# Side-chain edits at the interface of a nanobody with NrdH-redoxin

The starting design was a 121-residue nanobody (VHH) modelled against NrdH-redoxin from Candidatus Saccharibacteria.

Starting nanobody: QVQLQESGGGLVQPGGSLRLSCAASGFTISTAAMSWVRQAPGEGREWVSSILSDDDGTYYADSVKGRFTIARDNVKNTLYLLMDSLKSDDTAVYYCARRDTSEHEPDSVYWGQGTQVTVSS

Target: MSEDNTANHQDAKVTVYSTSWCAFCHTEMEWLKKLGIDFVAKDIEADPSAKEELLSKNGGNFQGVPVTDVCGEVILGFDRPKLQDALKKNGLMSE

The two are predicted to dock like this:
């Protein structure tokens, strides 16, 4: 019997770390929505565990938001070329 | 040098409308991604809306969708926020922001001085 508890990344293949005021975090999230990309948004100011999670993925080095994890590939900033490449490599970007 | 100068704020009754302006100098407004961000008294900043430089895409926070419109006038080199159906929760200082020329740096923006919007009966 198979359940969704075997691979956490399948339900959260794309995670966007943000704050409520980060203009380009929210711009990125709306851009992803328009592309039809599922993602989980985590507010690092509202949720201290989200900030710890981000730090664990970036070697303890915090350089600002947005930070996007695409199936384990960590992308700094709203970098559309890198985001698109990561989404395509992981079969997440659709027509 | 880059300068952003907001104006058009004021006191308005609930249900009213305002148009905010952000006059840009030192760059051509169509070449940069632009945003509006607001800060209510005693609260943190909250993103409101963005317009992108490369395809004129517009983006809105859920709290303002259908009520606010971001636009730019390339002749006047000015960014606008058209606000309709205003509510008390919209009371804040509104800031115009321009993304830094580097698309790859997550925290680099230029800010204006802000304009006060007060919605009260």
């Amino acid at each position: 019997m198979s359940e969704d508890n075997t691979a956490n990344h399948q339900d959260a293949k794309v995670t966007v770390y943000s704050t409520s005021w980060c203009a380009f975090c929210h711009t990125e999230m709306e851009w992803l929505k328009k592309l039809g990309i599922d993602f989980v948004a985590k507010d690092i100011e509202a949720d201290p565990s989200a900030k710890e999670e981000l730090l664990s993925k970036n070697g303890g080095n915090f350089q600002g938001v947005p930070v996007t994890d695409v199936c384990g590939e960590v992308i700094l900033g709203f970098d559309r070329p890198k985001l698109q490449d990561a989404l395509k490599k992981n079969g997440l970007m659709s027509e | 040098q880059v300068q952003l100068q907001e104006s058009g704020g004021g006191l308005v009754q609930p249900g009213g409308s305002l148009r905010l302006s952000c006059a840009a100098s030192g760059f051509t407004i169509s070449t940069a991604a632009m945003s509006w961000v607001r800060q209510a008294p005693g609260e943190g900043r909250e993103w409101v809306s963005s317009i992108l430089s490369d395809d004129d895409g517009t983006y809105y926070a859920d709290s303002v969708k259908g009520r606010f419109t971001i636009a730019r006038d390339n002749v006047k080199n000015t960014l606008y926020l058209l606000m309709d159906s205003l509510k008390s929760d919209d009371t804040a200082v509104y800031y115009c922001a321009r993304r830094d020329t580097s698309e790859h740096e997550p925290d680099s923006v230029y800010w204006g001085q802000g304009t006060q919007v007060t919605v009260s009966s």

All structures and effects on binding came from computational prediction, and none was measured. Residues are numbered sequentially along each chain, not by an antibody scheme.

The nanobody's framework residues R45 and W47 sat at target S20 and W21, and its Y59 lay along the helix bearing target T27, E30, W31 and K34. CDR3 reached target F24, F78 and the Q63–V65 loop. Each design was made from the best one so far, called the template.

## The helix face and neighbouring loops

Design 1 combined A33→F in CDR1, L52→E in CDR2 and R99→W in CDR3. A33 and R99 had touched target F24, R99 also held target F78, and L52 made only glancing contacts. The set was predicted to stabilize the complex and became the template. In a shifted pose, F33 covered target A23, F24 and T27, W99 lay across target W21–F24, and E52 formed a salt bridge with target R80. Aromatic burial and charge pairing probably contributed, though no edit was isolated.

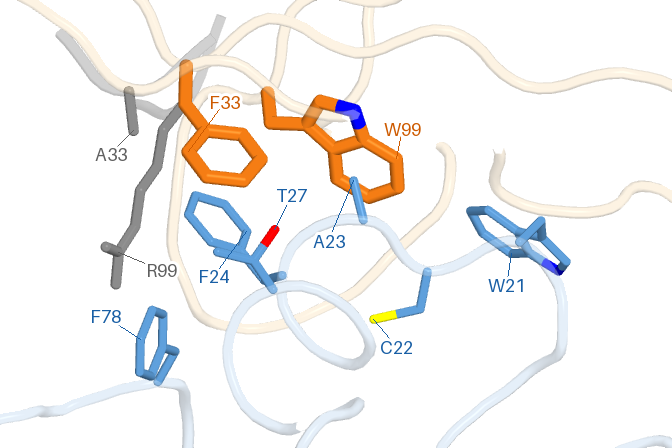
R99→W and A33→F near target W21–F24, T27 and F78, with old side chains gray, new ones orange and target residues blue. Dashes in these pictures mark polar contacts in a single prediction; the text counts only contacts that most of the models share.

Design 2 carried F33→Y, S102→G and H104→V. F33 had covered target A23, F24 and T27, S102 had no steady partner, and H104 shared a backbone hydrogen bond with target V65. The edits were predicted to be very harmful. Y33 hydrogen-bonded to target T27 but left A23, and V104 met target L76 without the backbone bond. Either loss may have mattered.

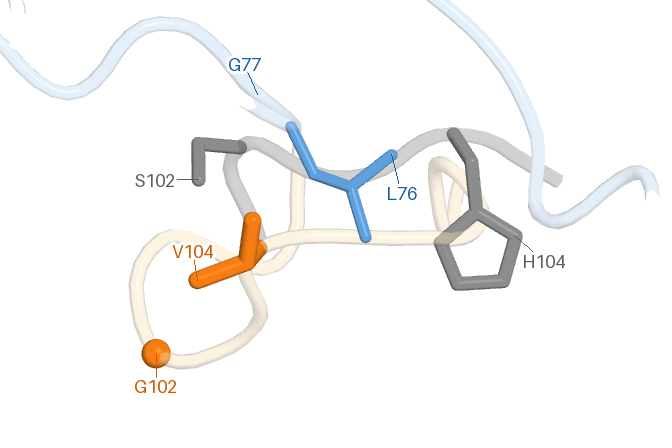
H104→V and S102→G near target L76 and G77, with the old binder laid onto the new pose.

In design 3, E52→L, W99→Y and T101→E replaced the partner of target R80, the ring over target W21–F24 and a residue grazing target F24. Strong destabilization was predicted. The salt bridge vanished, Y99 reached only target A23 and F24, and the pose shifted, breaking the framework's hydrogen bonds to target S20. The smaller ring may have anchored this edge less well.

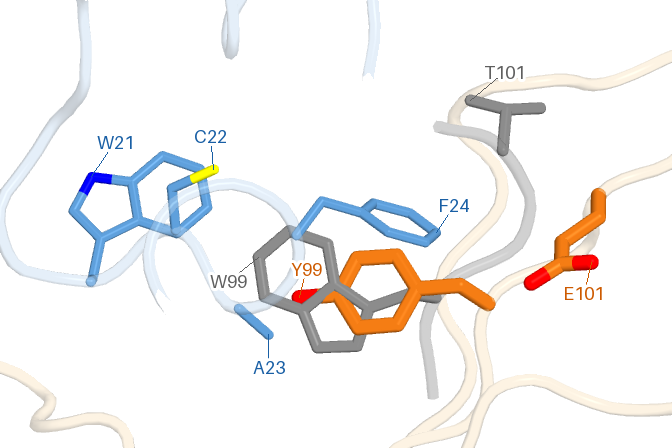
W99→Y and T101→E beside target W21–F24.

Design 4 introduced S35→F, S102→N and H104→V. S35 had grazed target A23, S102 was free, and H104 bonded to the backbone of target V65. This combination was predicted to be harmful. F35 rested on target A23 and N102 brushed target F24, while V104 touched target V65 without the hydrogen bond, a loss the added packing perhaps could not repay.

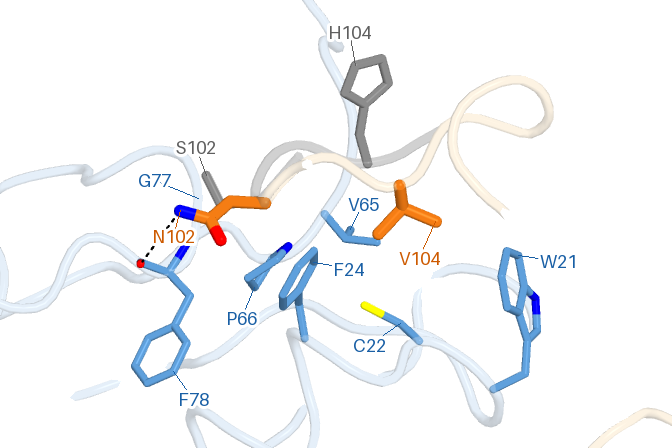
H104→V and S102→N near target F24, V65, P66 and F78.

## Along the helix from A23 to K34

Design 5 made S50→G, Y59→E and T101→N. S50 had hydrogen-bonded to target T27, Y59 lay on target T27, E30, W31 and K34, and T101 skimmed target F24. The complex was predicted to be greatly destabilized, and no reliable pose emerged. Replacing a broad ring with an acid beside target E30 was a plausible cause.

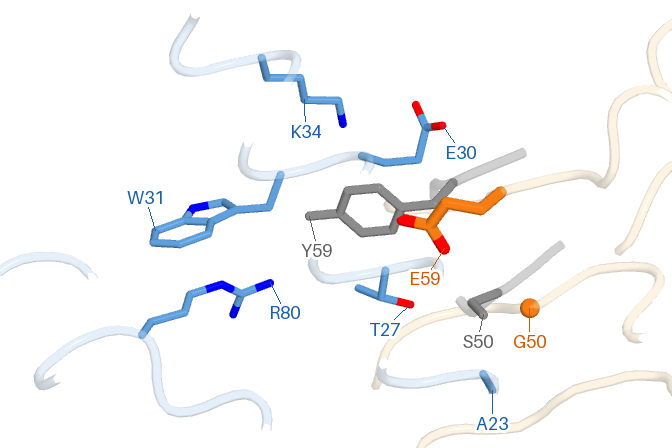
Y59→E and S50→G near target T27, E30, W31 and K34.

S50→R, T101→I and S102→T made up design 6. Of the old residues, only S50 had a firm contact, with target T27. The changes were predicted to do considerable harm. The nanobody could not be placed with confidence, possibly because arginine was too long for the space against the helix.

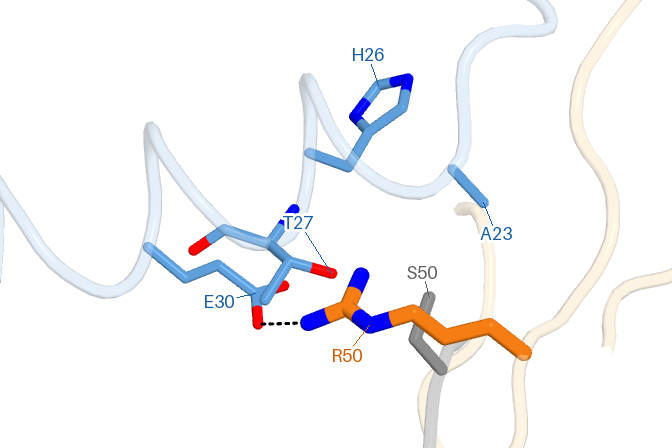
S50→R near target A23, H26, T27 and E30.

Design 7 applied F33→G, S35→D and Y59→A. The two rings had spanned the target helix from A23 to K34, with S35 near target A23. A large loss of stability was predicted, and the binding pose was uncertain. Removing both rings probably stripped away much of the helix packing.

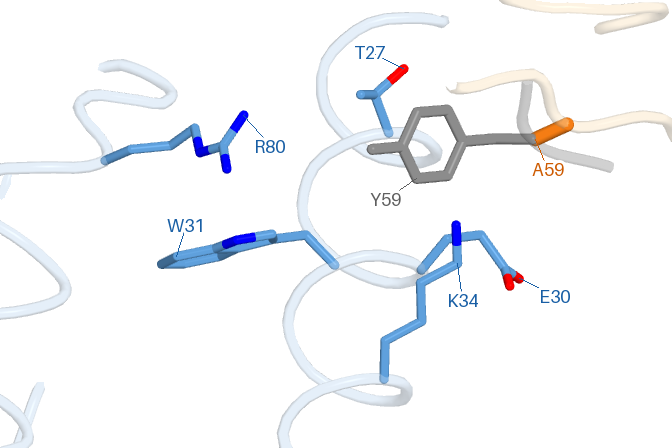
Y59→A beside target T27, E30, W31 and K34.

In design 8, Y59→K, W99→Y and S102→W altered the ring on the target helix, the ring over target W21–F24 and an unengaged serine. They were predicted to be highly harmful. With no dependable pose, contacts could not explain the result.

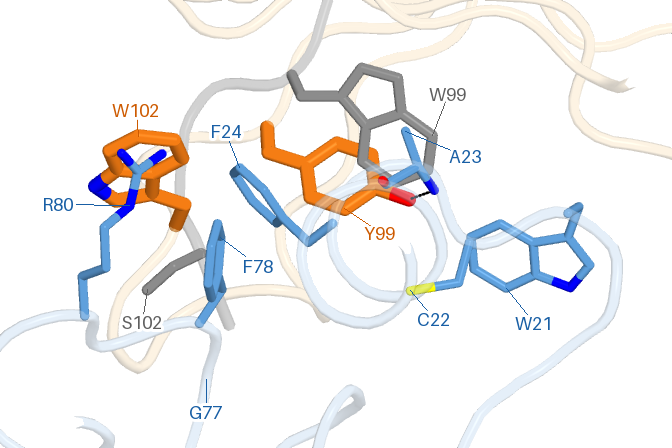
W99→Y and S102→W near target W21–F24, G77 and F78.

Design 9 contained S50→F, S102→V and P106→I. S50 had bonded to target T27, P106 rested on target W21, and S102 lacked a partner. The edits were predicted to destabilize the complex severely. I106 touched target W21 and V65, and F50 settled on target A23 and F24, while F33 lost target A23 and T27. The two phenylalanines may have competed for one surface.

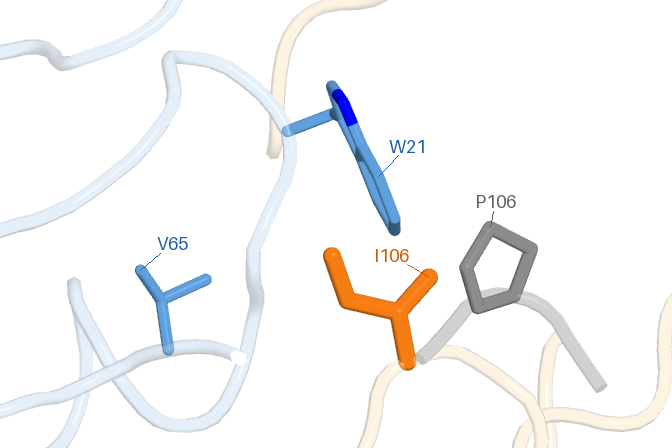
P106→I near target W21 and V65, with the old binder laid onto the new pose.

## The surface around F24, T27 and R80

Design 10 joined F33→Y, Y59→T and E103→Q. Both rings had contacted target T27, and E103 grazed target V65. The predicted effect was very harmful. Y33 hydrogen-bonded to target T27 while S50 ceased to, and Q103 reached target D79. T59 kept almost none of the helix contact, a likely cost.

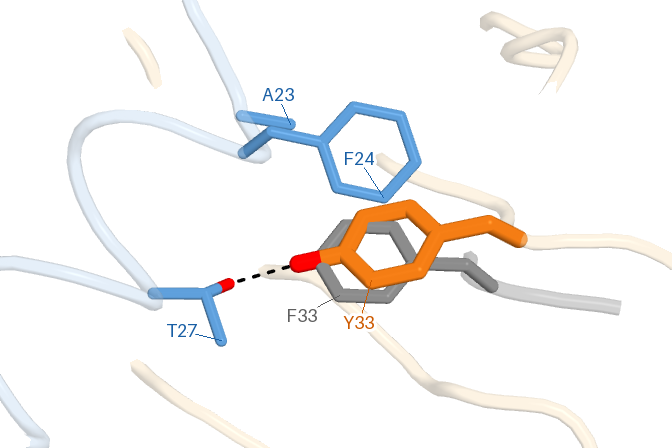
F33→Y beside target A23, F24 and T27.

Design 11 used F33→V, E52→R and S102→D. F33 had lain on the target helix, E52 paired with target R80, and S102 was free. Marked destabilization was predicted, without a trustworthy pose. Repulsion between R52 and target R80 may have compounded the loss of the ring.

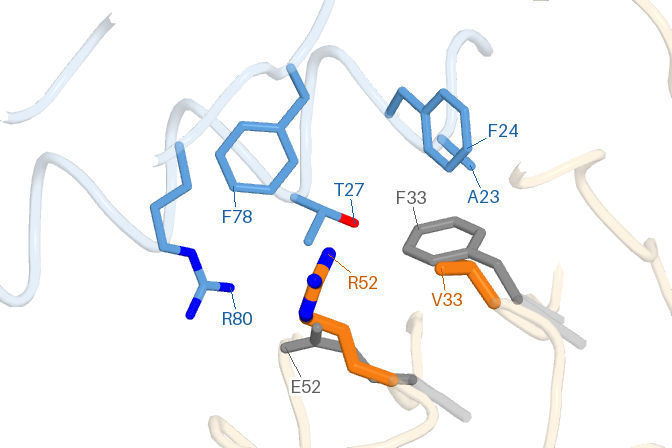
F33→V and E52→R near target F24, T27, F78 and R80.

F33→Y, W99→E and E103→G formed design 12. The rings had shared target A23 and F24, while E103 skimmed target V65. These edits were predicted to be strongly harmful. Y33 retained only target F24, and E99 gave up target W21 and C22. A carboxylate probably suited this largely nonpolar patch poorly.

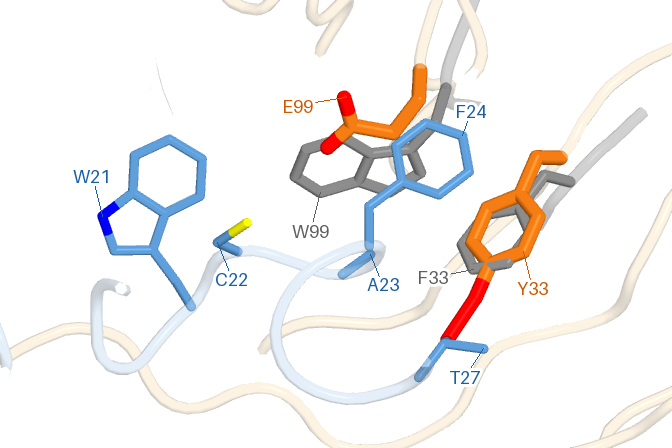
W99→E and F33→Y near target W21–F24 and T27.

Design 13 brought S35→K, E52→L and Y59→F to positions that had grazed target A23, paired with target R80 and lined the target helix, respectively. The complex was predicted to be far less stable. Its geometry was unresolved, so a crowded lysine and the missing salt bridge were only possible explanations.

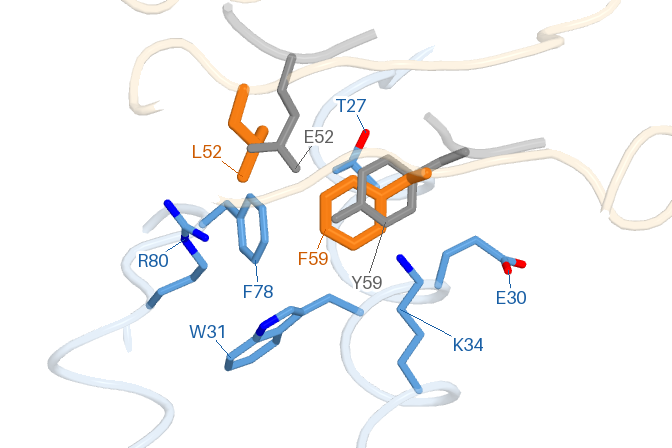
Y59→F and E52→L near target T27, W31, K34 and R80.

Design 14 comprised F33→W, S35→A and E52→D. F33 had covered target A23, F24 and T27, S35 lay near target A23, and E52 engaged target R80. Substantial harm was predicted. D52 kept the salt bridge, but W33 lay on target T27, F78 and R80, and both W47 and W99 lost target W21. The larger ring apparently did not fit the site that phenylalanine had filled.

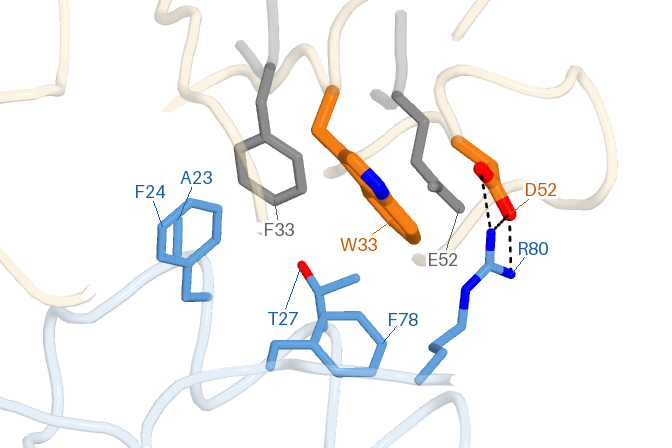
F33→W and E52→D near target A23, F24, T27, F78 and R80.

In design 15, F33→Y, S50→G and S102→R changed two partners of target T27 and a free serine. The set was predicted to destabilize the complex sharply. Y33 hydrogen-bonded to target T27 but lost A23, and neither G50 nor R102 held a steady contact. The new bond seemingly could not replace what was removed.

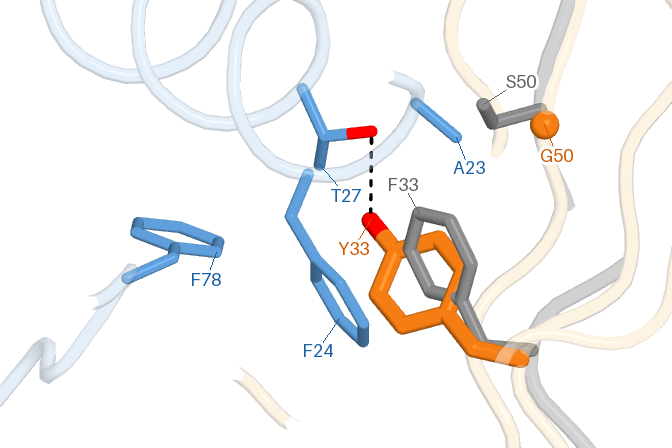
F33→Y and S50→G near target A23, F24, T27 and F78.

Design 16 carried F33→L, S50→V and S102→N, again at two partners of target T27 and the free serine. It was predicted to be very harmful. L33 touched only target F24, and V50 met target A23, which W47 lost. Thinner helix coverage and the missing serine hydroxyl were likely causes.

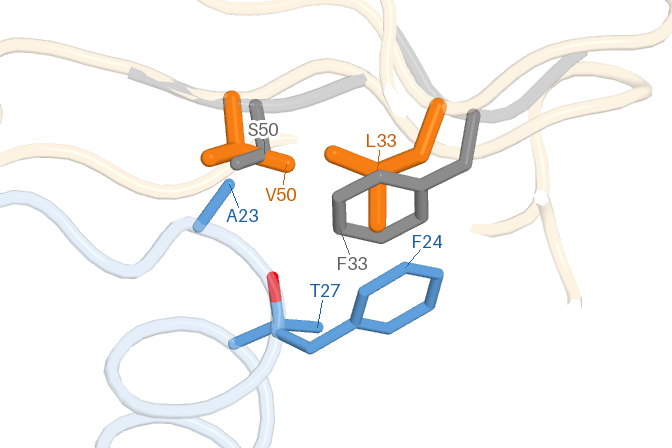
F33→L and S50→V beside target A23, F24 and T27.

## CDR3 and the Q63–P66 and L76–D79 segments

Design 17 introduced E103→D, H104→Y and E105→I. The glutamates had only brushed the target's Q63–V65 loop, and H104 shared a backbone hydrogen bond with target V65. The edits were predicted to be helpful, and this design became the template. Y104 lay on target G77, F78 and D79, with a backbone hydrogen bond to F78. I105 contacted target Q63, G64 and L76, while D103 grazed L76. P106 moved from target W21 to F24 and P66, and T101 closed onto target F24. A better-seated CDR3 probably explained the joint gain.

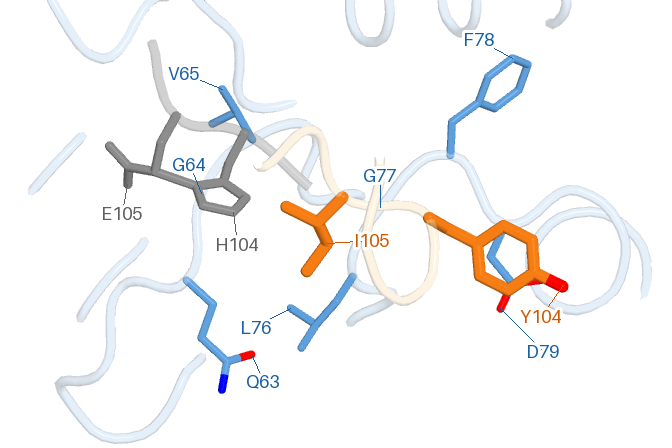
H104→Y and E105→I near target Q63–V65 and L76–D79, with the old binder laid onto the new pose.

Design 18 made W99→E, T101→E and Y104→H, at residues that had touched target W21–F24, F24 and G77–D79, respectively. Strong destabilization was predicted. E99 kept only target A23 and F24, E101 and H104 made marginal contacts, and P106 lost target P66. Reduced aromatic packing and added charge near target F24 probably both counted.

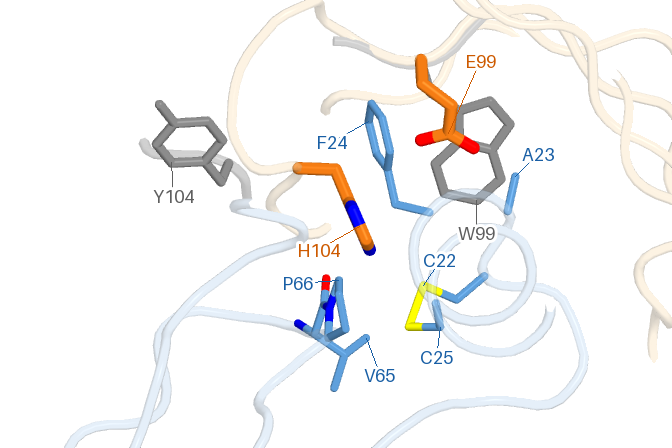
Y104→H and W99→E near target C22–C25, V65 and P66, with the old binder laid onto the new pose.

## The interface as a whole

Design 17 was the best overall and was predicted to form a far more stable complex than the start. It carried A33→F, L52→E, R99→W, E103→D, H104→Y and E105→I.

Final nanobody: QVQLQESGGGLVQPGGSLRLSCAASGFTISTAFMSWVRQAPGEGREWVSSIESDDDGTYYADSVKGRFTIARDNVKNTLYLLMDSLKSDDTAVYYCARWDTSDYIPDSVYWGQGTQVTVSS

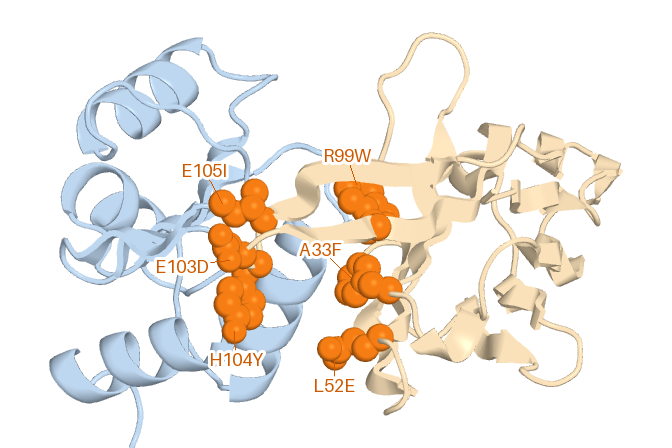
The final complex, with the target pale blue, the binder pale orange and side chains that differ from the start as orange spheres.

Because edits came in groups, preferences at single positions remained inferences. The predictions favored aromatic cover of the target's W21–K34 stretch, with tryptophan at binder position 99, phenylalanine at 33 and tyrosine at 59, supported by framework R45 and W47 at target S20 and W21. They also favored serine at 50 to hydrogen-bond with target T27, and glutamate at 52 opposite target R80. In CDR3, tyrosine at 104 and isoleucine at 105 extended the interface over target Q63, G64 and L76–D79, with P106 on target F24 and P66.

The predictions disfavored designs with a smaller, larger or hydroxylated replacement for binder F33, a smaller ring or a charge at 99, bulk or glycine at 50, no acid at 52, or any tested substitute for Y59. No residue tried at binder position 102 made a firm modelled contact with the target.